The starting design is a 73-residue minibinder whose three helices lie against bacterial SsrA-binding protein. Helix 1 follows the target's C-terminal helix, helix 3 meets its N-terminal region and nearby loops, and helix 2 reaches both areas.

Target sequence: MKVVAQNRRARFELEILDTLEAGIVLQGSEVKSLRAGQCEMVDGFVRVETGEAFMHKVRIAEYSHGGYSNHEPTRKRKLLVHKREADQLRVKMEEKGLTIVPLKIYFNEKGKVKVEIGIGRGKKAHDKRKATKDRETKREIDREMRRRR

Starting binder: DLLDDYNAVGDRLYRRFTARGEYDLAALTMKNIIERMSAVARAEGPAAMRKFLRHYPKLDEQFMDAYERAEAQ

Co-folded model of the target and the binder:
Amino acid sequence: MKVVAQNRRARFELEILDTLEAGIVLQGSEVKSLRAGQCEMVDGFVRVETGEAFMHKVRIAEYSHGGYSNHEPTRKRKLLVHKREADQLRVKMEEKGLTIVPLKIYFNEKGKVKVEIGIGRGKKAHDKRKATKDRETKREIDREMRRRR
Amino acid sequence: DLLDDYNAVGDRLYRRFTARGEYDLAALTMKNIIERMSAVARAEGPAAMRKFLRHYPKLDEQFMDAYERAEAQ
């Protein structure tokens, strides 16, 4: 298994209650970009539409040698799951307080691209201690950036 | 280059916080570095985005390592 990208926002913001593995319908240029690690998932989410699961807002960069057959980086992409899984996701999508997100994209042992999907709930109200630490890390970054001038 | 600067600063702070056992701060640092680099890449266009995405596997690994260690505390 070779992990291409992970969804950091989901891991910070959500309590992940369940996961499942899906296949994904990709264009050849997208597979090439994924082999080069050219993927960002930070805004990704999953929807079920007319019985099919789709991954939204995951960016796969254009392949530099792709020419006319290149892809739209953030296009909607069909996920390959069993019918029972799609029905489960649809039910969970409609349940109050739950969201469905892609957690990681990877190549399996056979070289096929897979997506781990998570069903999650928002974590409880903002922790003052965590907010203070977040502000401090931002200050440290700014301080170090100034030193590099 | 702003992306190179953020990458270097992130690595420096990550090493500092992990050496101190401050894994929650290391994870938050990597989260903030990645967000800032992503914003720069989106603002500057495709070449900057490709450069950011070349850094991303390492940045993500650093984030996940720190996050897992913080959760273990």

All structures and outcomes here are computed rather than measured, so real binding may differ. Each step mutates the binder and is compared with the baseline, the best design so far.

What do I34F and R54W do to affinity? Binder Ile34 rests against target Arg8, while binder Arg54 grazes target Gln38.

Prediction: Nothing meaningful; the baseline stays. Phe34 lies against target Glu40 instead, and Trp54 remains marginal, so the larger rings seem to add little useful contact.

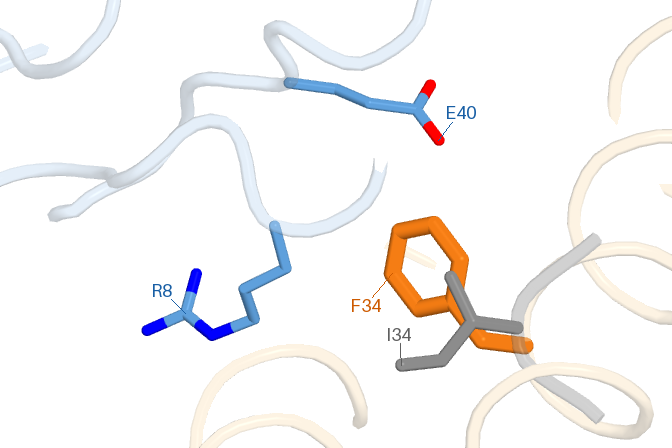
I34F near target Arg8 and Glu40, with the old side chain gray, the new one orange and target residues blue. Throughout, dashed lines are the polar contacts of just the one model drawn; a bond that most other predictions lack is treated as absent in the text.

How would you characterise binding after Y6L and R12V? In helix 1, Tyr6 contacts target Ile141 and Met145, and Arg12 forms a salt bridge with target Glu144.

Prediction: Essentially unchanged, and neither mutation is kept. Leu6 retains the Met145 contact, while Val12 hardly reaches Glu144, suggesting that the salt bridge is dispensable.

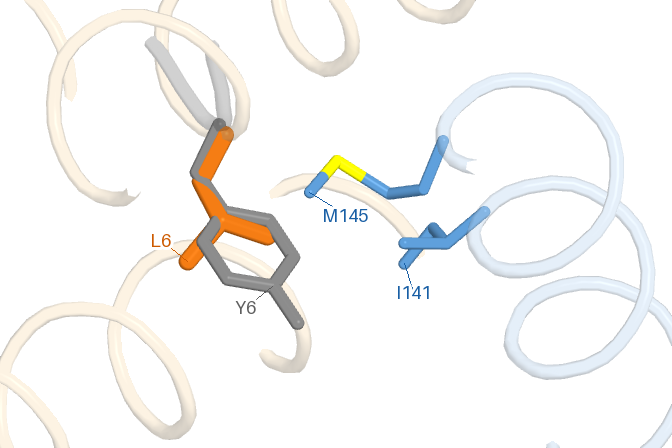
Y6L with target Ile141 and Met145.

Suppose R12F and N32H are introduced: what happens to binding? Arg12 pairs with target Glu144; Asn32, in helix 2, hydrogen-bonds to target Asp134 and Thr137 and touches Lys138.

Prediction: It probably weakens, so the baseline stands. Binder Phe12 rests on Glu144, and His32 keeps the Asp134 and Lys138 contacts but loses Thr137. Salt bridges from binder Arg16 to Glu144 and binder Lys31 to Asp134 also disappear. Histidine may fit this polar site poorly, though the step cannot separate the mutations.

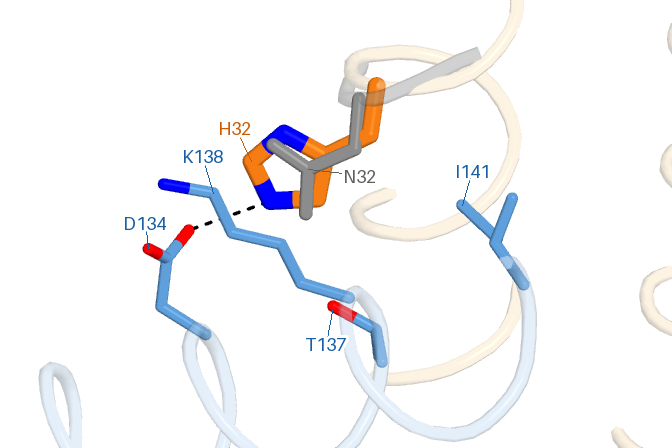
N32H with target Asp134, Thr137, Lys138 and Ile141.

Does the pair L25R and K31F help, hurt or make no difference? In helix 2, Leu25 touches target Lys133 and Thr137, while Lys31 contacts target Phe12 and pairs with Asp134.

Prediction: It helps, and both mutations enter the baseline. Arg25 makes only glancing contacts, but Phe31 nestles against target Arg8, Arg9 and Phe12, and binder Glu35 gains a salt bridge to Arg9. An aromatic ring plausibly suits this patch of flat arginine groups and phenylalanine, although either mutation could contribute.

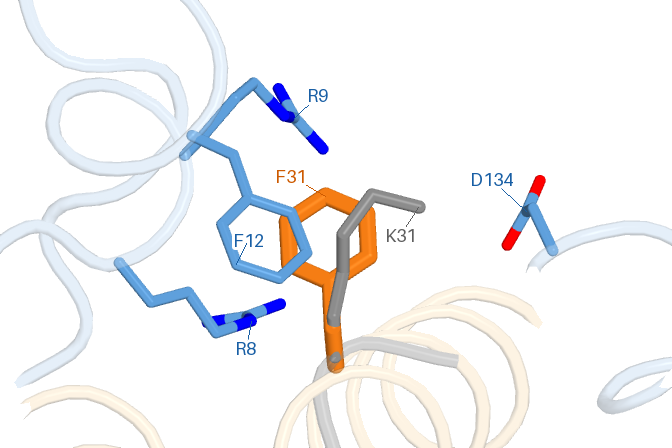
K31F with target Arg8, Arg9, Phe12 and Asp134.

Would swapping in Y6D and R42M be an upgrade? Tyr6 leans on target Met145; Arg42, in helix 2, bridges to target Glu40 and Asp43 but sits near the like-charged Arg59.

Prediction: No, a large downgrade, and it is discarded. Asp6 scarcely reaches Met145, and Met42 has no lasting contact. Losing hydrophobic packing and charge pairing together probably explains the drop.

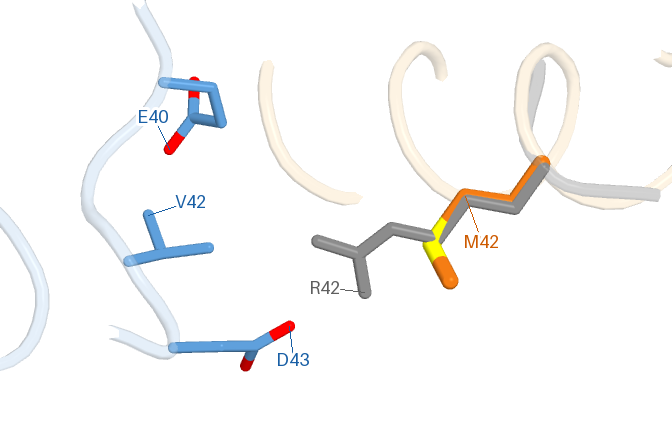
R42M with target Glu40, Val42 and Asp43.

Should we expect Y67F to improve the binder? Tyr67, in helix 3, lies against target Arg11 and Phe12 and hydrogen-bonds to the Arg11 backbone.

Prediction: No, expect no meaningful change; tyrosine stays. Phe67 preserves both packing contacts, so the ring appears to matter more than the hydroxyl.

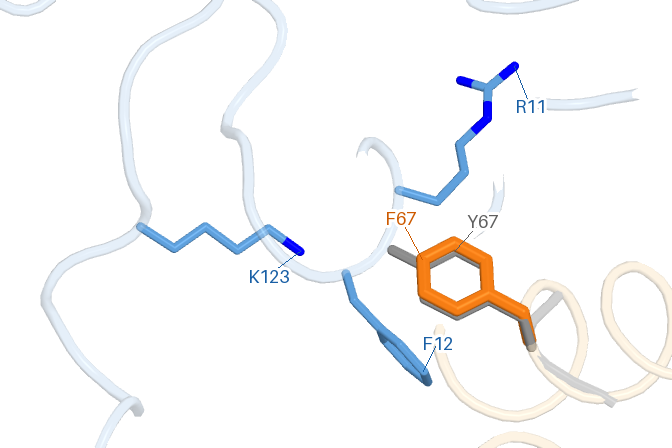
Y67F with target Arg11, Phe12 and Lys123.

What does E35Q do to affinity? Glu35, in helix 2, forms salt bridges with target Arg8 and Arg9.

Prediction: It lowers the modelled affinity, so glutamate remains. Gln35 only brushes target Val42. Glutamine is similar in size but neutral, which points to charge as the useful feature; a new bridge from binder Asp60 to Arg8 apparently cannot compensate.

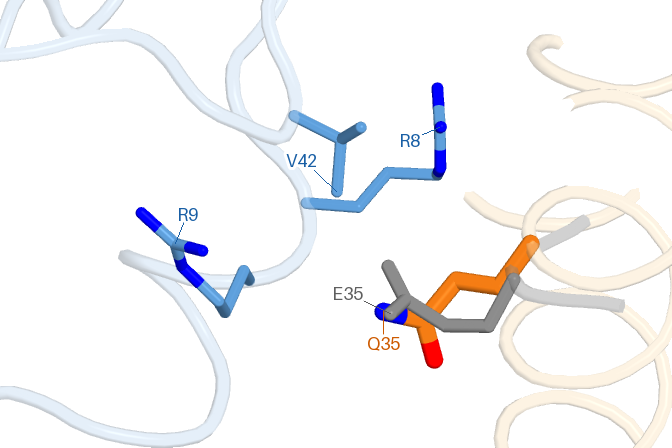
E35Q with target Arg8, Arg9 and Val42.

How would you describe binding after F31T? Binder Phe31 sits against target Arg8, Arg9 and Phe12.

Prediction: Impaired, and the baseline holds. Thr31 finds no stable partner, and binder Glu35 loses its bridge to Arg8. Threonine is probably too short to cover the patch.

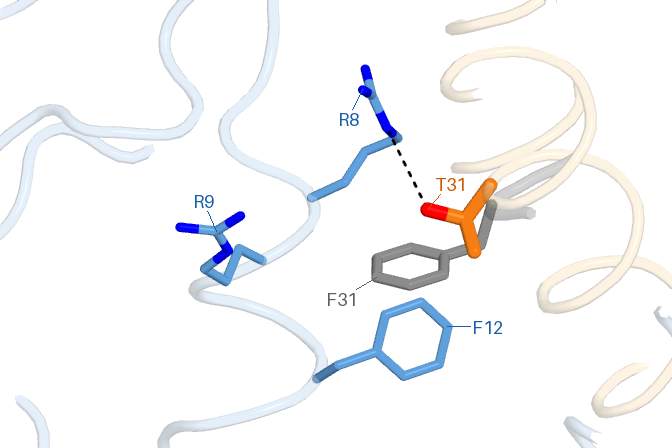
F31T with target Arg8, Arg9 and Phe12.

If L28W and E35H are introduced, what happens to binding? Leu28, in helix 2, touches target Phe12, Lys133, Asp134 and Thr137; Glu35 pairs with target Arg8 and Arg9.

Prediction: It likely weakens, and neither is kept. Trp28 retains leucine's contacts and adds target Lys130, but His35 disengages. The lost charge is a plausible cause, leaving tryptophan's own effect uncertain.

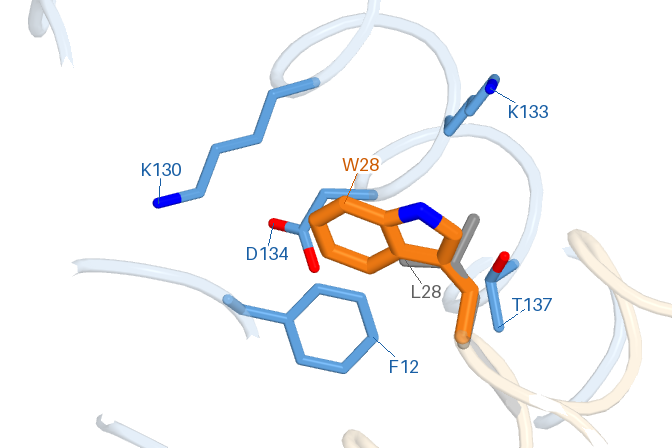
L28W with target Phe12, Lys130, Lys133, Asp134 and Thr137.

Is L13V with R36M helpful, harmful or neutral? Leu13, in helix 1, contacts target Glu140, Ile141 and Glu144; Arg36, in helix 2, touches target Ile141 and bridges to Asp142.

Prediction: Harmful, so both are dropped. The shorter Val13 loses Ile141, while Met36 keeps that contact but cannot form the salt bridge. Either loss could be responsible.

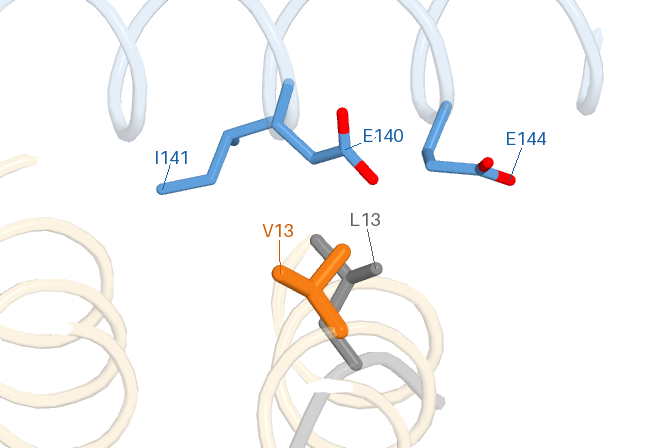
L13V with target Glu140, Ile141 and Glu144.

Would I34W with E35Q be an upgrade? Binder Ile34 touches target Arg8, and its neighbour Glu35 pairs with target Arg8 and Arg9.

Prediction: No, a downgrade; the baseline stays. Trp34 contacts target Arg8 and Val42, but Gln35 holds nothing steadily, and helix 3 loses contacts with target Arg11 and Phe12. Added bulk does not seem to make up for the missing charge.

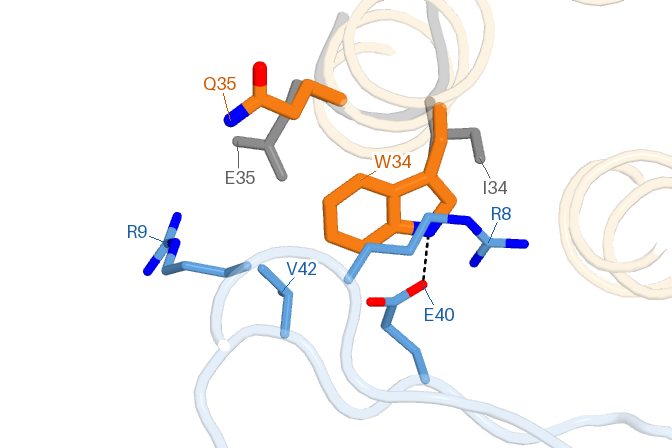
I34W and E35Q with target Arg8, Arg9, Glu40 and Val42.

Should we expect improvement from F31K? It restores the starting lysine in place of the ring lying against target Arg8, Arg9 and Phe12.

Prediction: No, expect a decline; phenylalanine remains. Lys31 merely skims target Glu13 and Asp134, and binder Leu28, Ile34 and Glu35 each lose a contact. This reversal isolates the value of Phe31, whose ring may also help seat its neighbours.

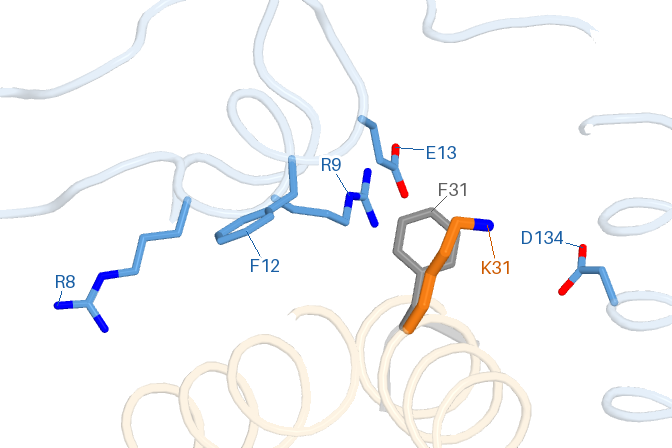
F31K with target Arg8, Arg9, Phe12, Glu13 and Asp134.

What do Y6L and E35K do to affinity? Tyr6 rests on target Met145, and Glu35 bridges to target Arg8 and Arg9.

Prediction: Expected affinity falls, and neither is adopted. Leu6 still meets Met145, whereas Lys35 hardly contacts Arg8. Replacing a negative charge with a positive one beside two arginines is the likelier cause.

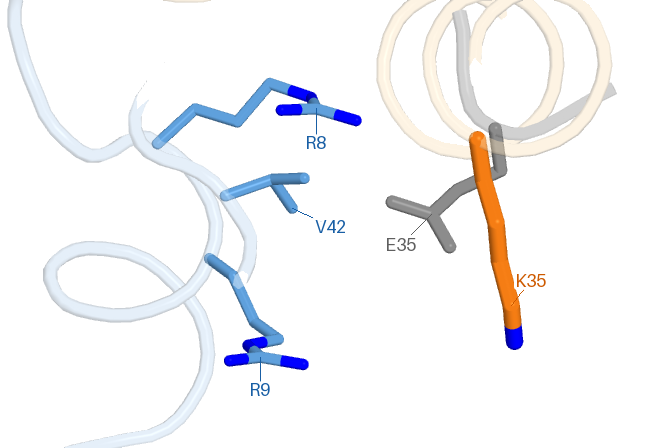
E35K with target Arg8, Arg9 and Val42.

How would you characterise binding after A27G and L53Q? Ala27, in helix 2, grazes target Phe12; Leu53, in helix 3, touches target Ala61 and makes a backbone hydrogen bond to Gln38.

Prediction: Improved, and both join the baseline. Gly27 remains peripheral, while Gln53 settles against target Ala36 and Gly37, hydrogen-bonding to the latter's backbone. Binder Glu71 gains a bridge to target Lys123, though polar contacts with target Arg9, Glu40 and Asp43 are lost. Glutamine's amide may suit the loop backbone, but neither mutation is tested alone.

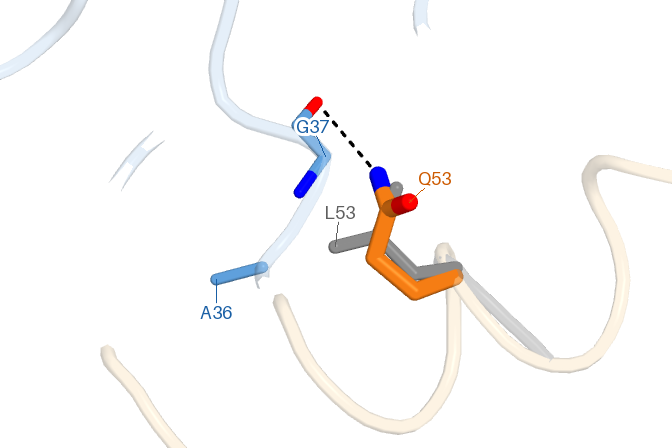
L53Q with target Ala36 and Gly37, the old binder laid onto the new pose.

Suppose F17K and I34F are introduced: what happens to binding? Phe17, in helix 1, just reaches target Glu140, and Ile34 rests against target Arg8.

Prediction: It probably weakens greatly, and the pair is rejected. The binder can no longer be placed reliably, so contacts cannot explain the result. I34F appears tolerated in the first step, which casts suspicion on F17K, though the baseline has since changed.

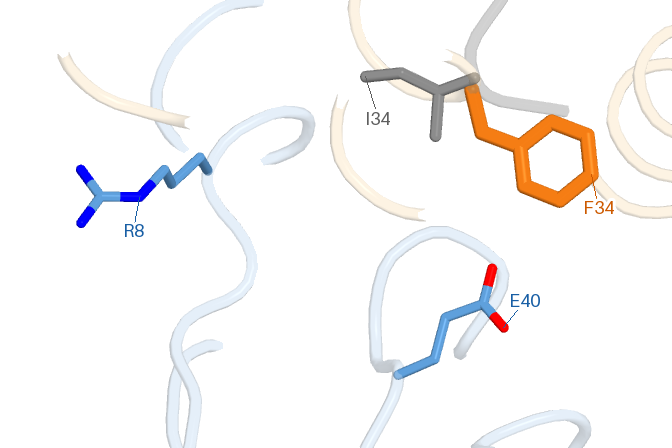
I34F with target Arg8 and Glu40.

Does R12F alone help, hurt or make no difference? Binder Arg12 forms a salt bridge with target Glu144.

Prediction: It helps and is carried forward. Binder Phe12 lies against Glu144, while binder Arg16 loses both its bridge to that residue and its closeness to target Arg147. Packing along glutamate's carbon chain, which valine scarcely reaches, and reduced repulsion may explain the gain. In hindsight, N32H looks the likelier liability in the third step.

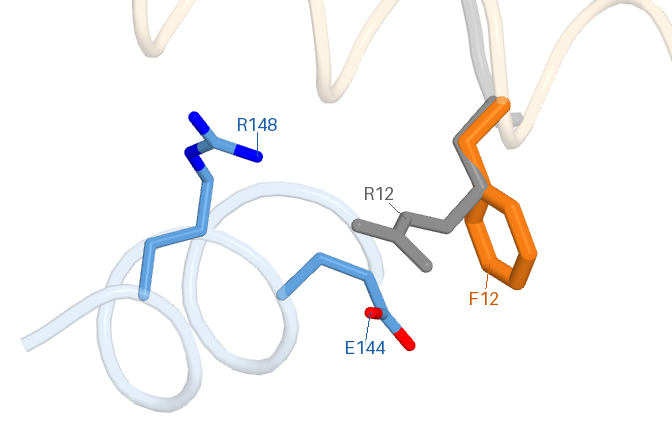
R12F with target Glu144 and Arg148.

The best design overall carries R12F, L25R, A27G, K31F and L53Q. It is predicted to bind far better than the starting design, with a confidently modelled interface.

Final binder: DLLDDYNAVGDFLYRRFTARGEYDRAGLTMFNIIERMSAVARAEGPAAMRKFQRHYPKLDEQFMDAYERAEAQ

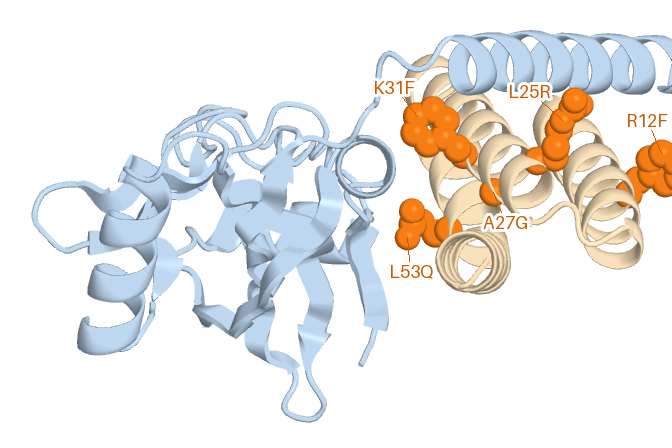
The final complex, with the target pale blue, the binder pale orange and side chains that differ from the start as orange spheres.

Along the target's C-terminal helix, the predictions favor hydrophobic binder residues (Tyr6, Val9, Phe12, Leu13 and Ile33) over target Ile141, Glu144 and Met145, with binder Leu28 and the hydrogen-bonding Asn32 near target Asp134. Complementary charges border this strip: binder Asp5, Arg16, Asp24, Arg25 and Arg36 meet target Arg148, Glu140, Lys133, Glu136 and Asp142, respectively.

The clearest predicted preferences lie at the target's N-terminal helix: an aromatic ring at binder position 31 against target Arg8, Arg9 and Phe12, and a negative charge at 35. Binder rings at 63 and 67 extend that surface. Less directly, paired mutations support binder Arg42 beside target Glu40 and binder Gln53 beside target Ala36.

The predictions argue against threonine or lysine at 31 and against neutralising or reversing the charge at 35. They also disfavor Y6D with R42M, L13V with R36M, F17K with I34F, and probably histidine at 32.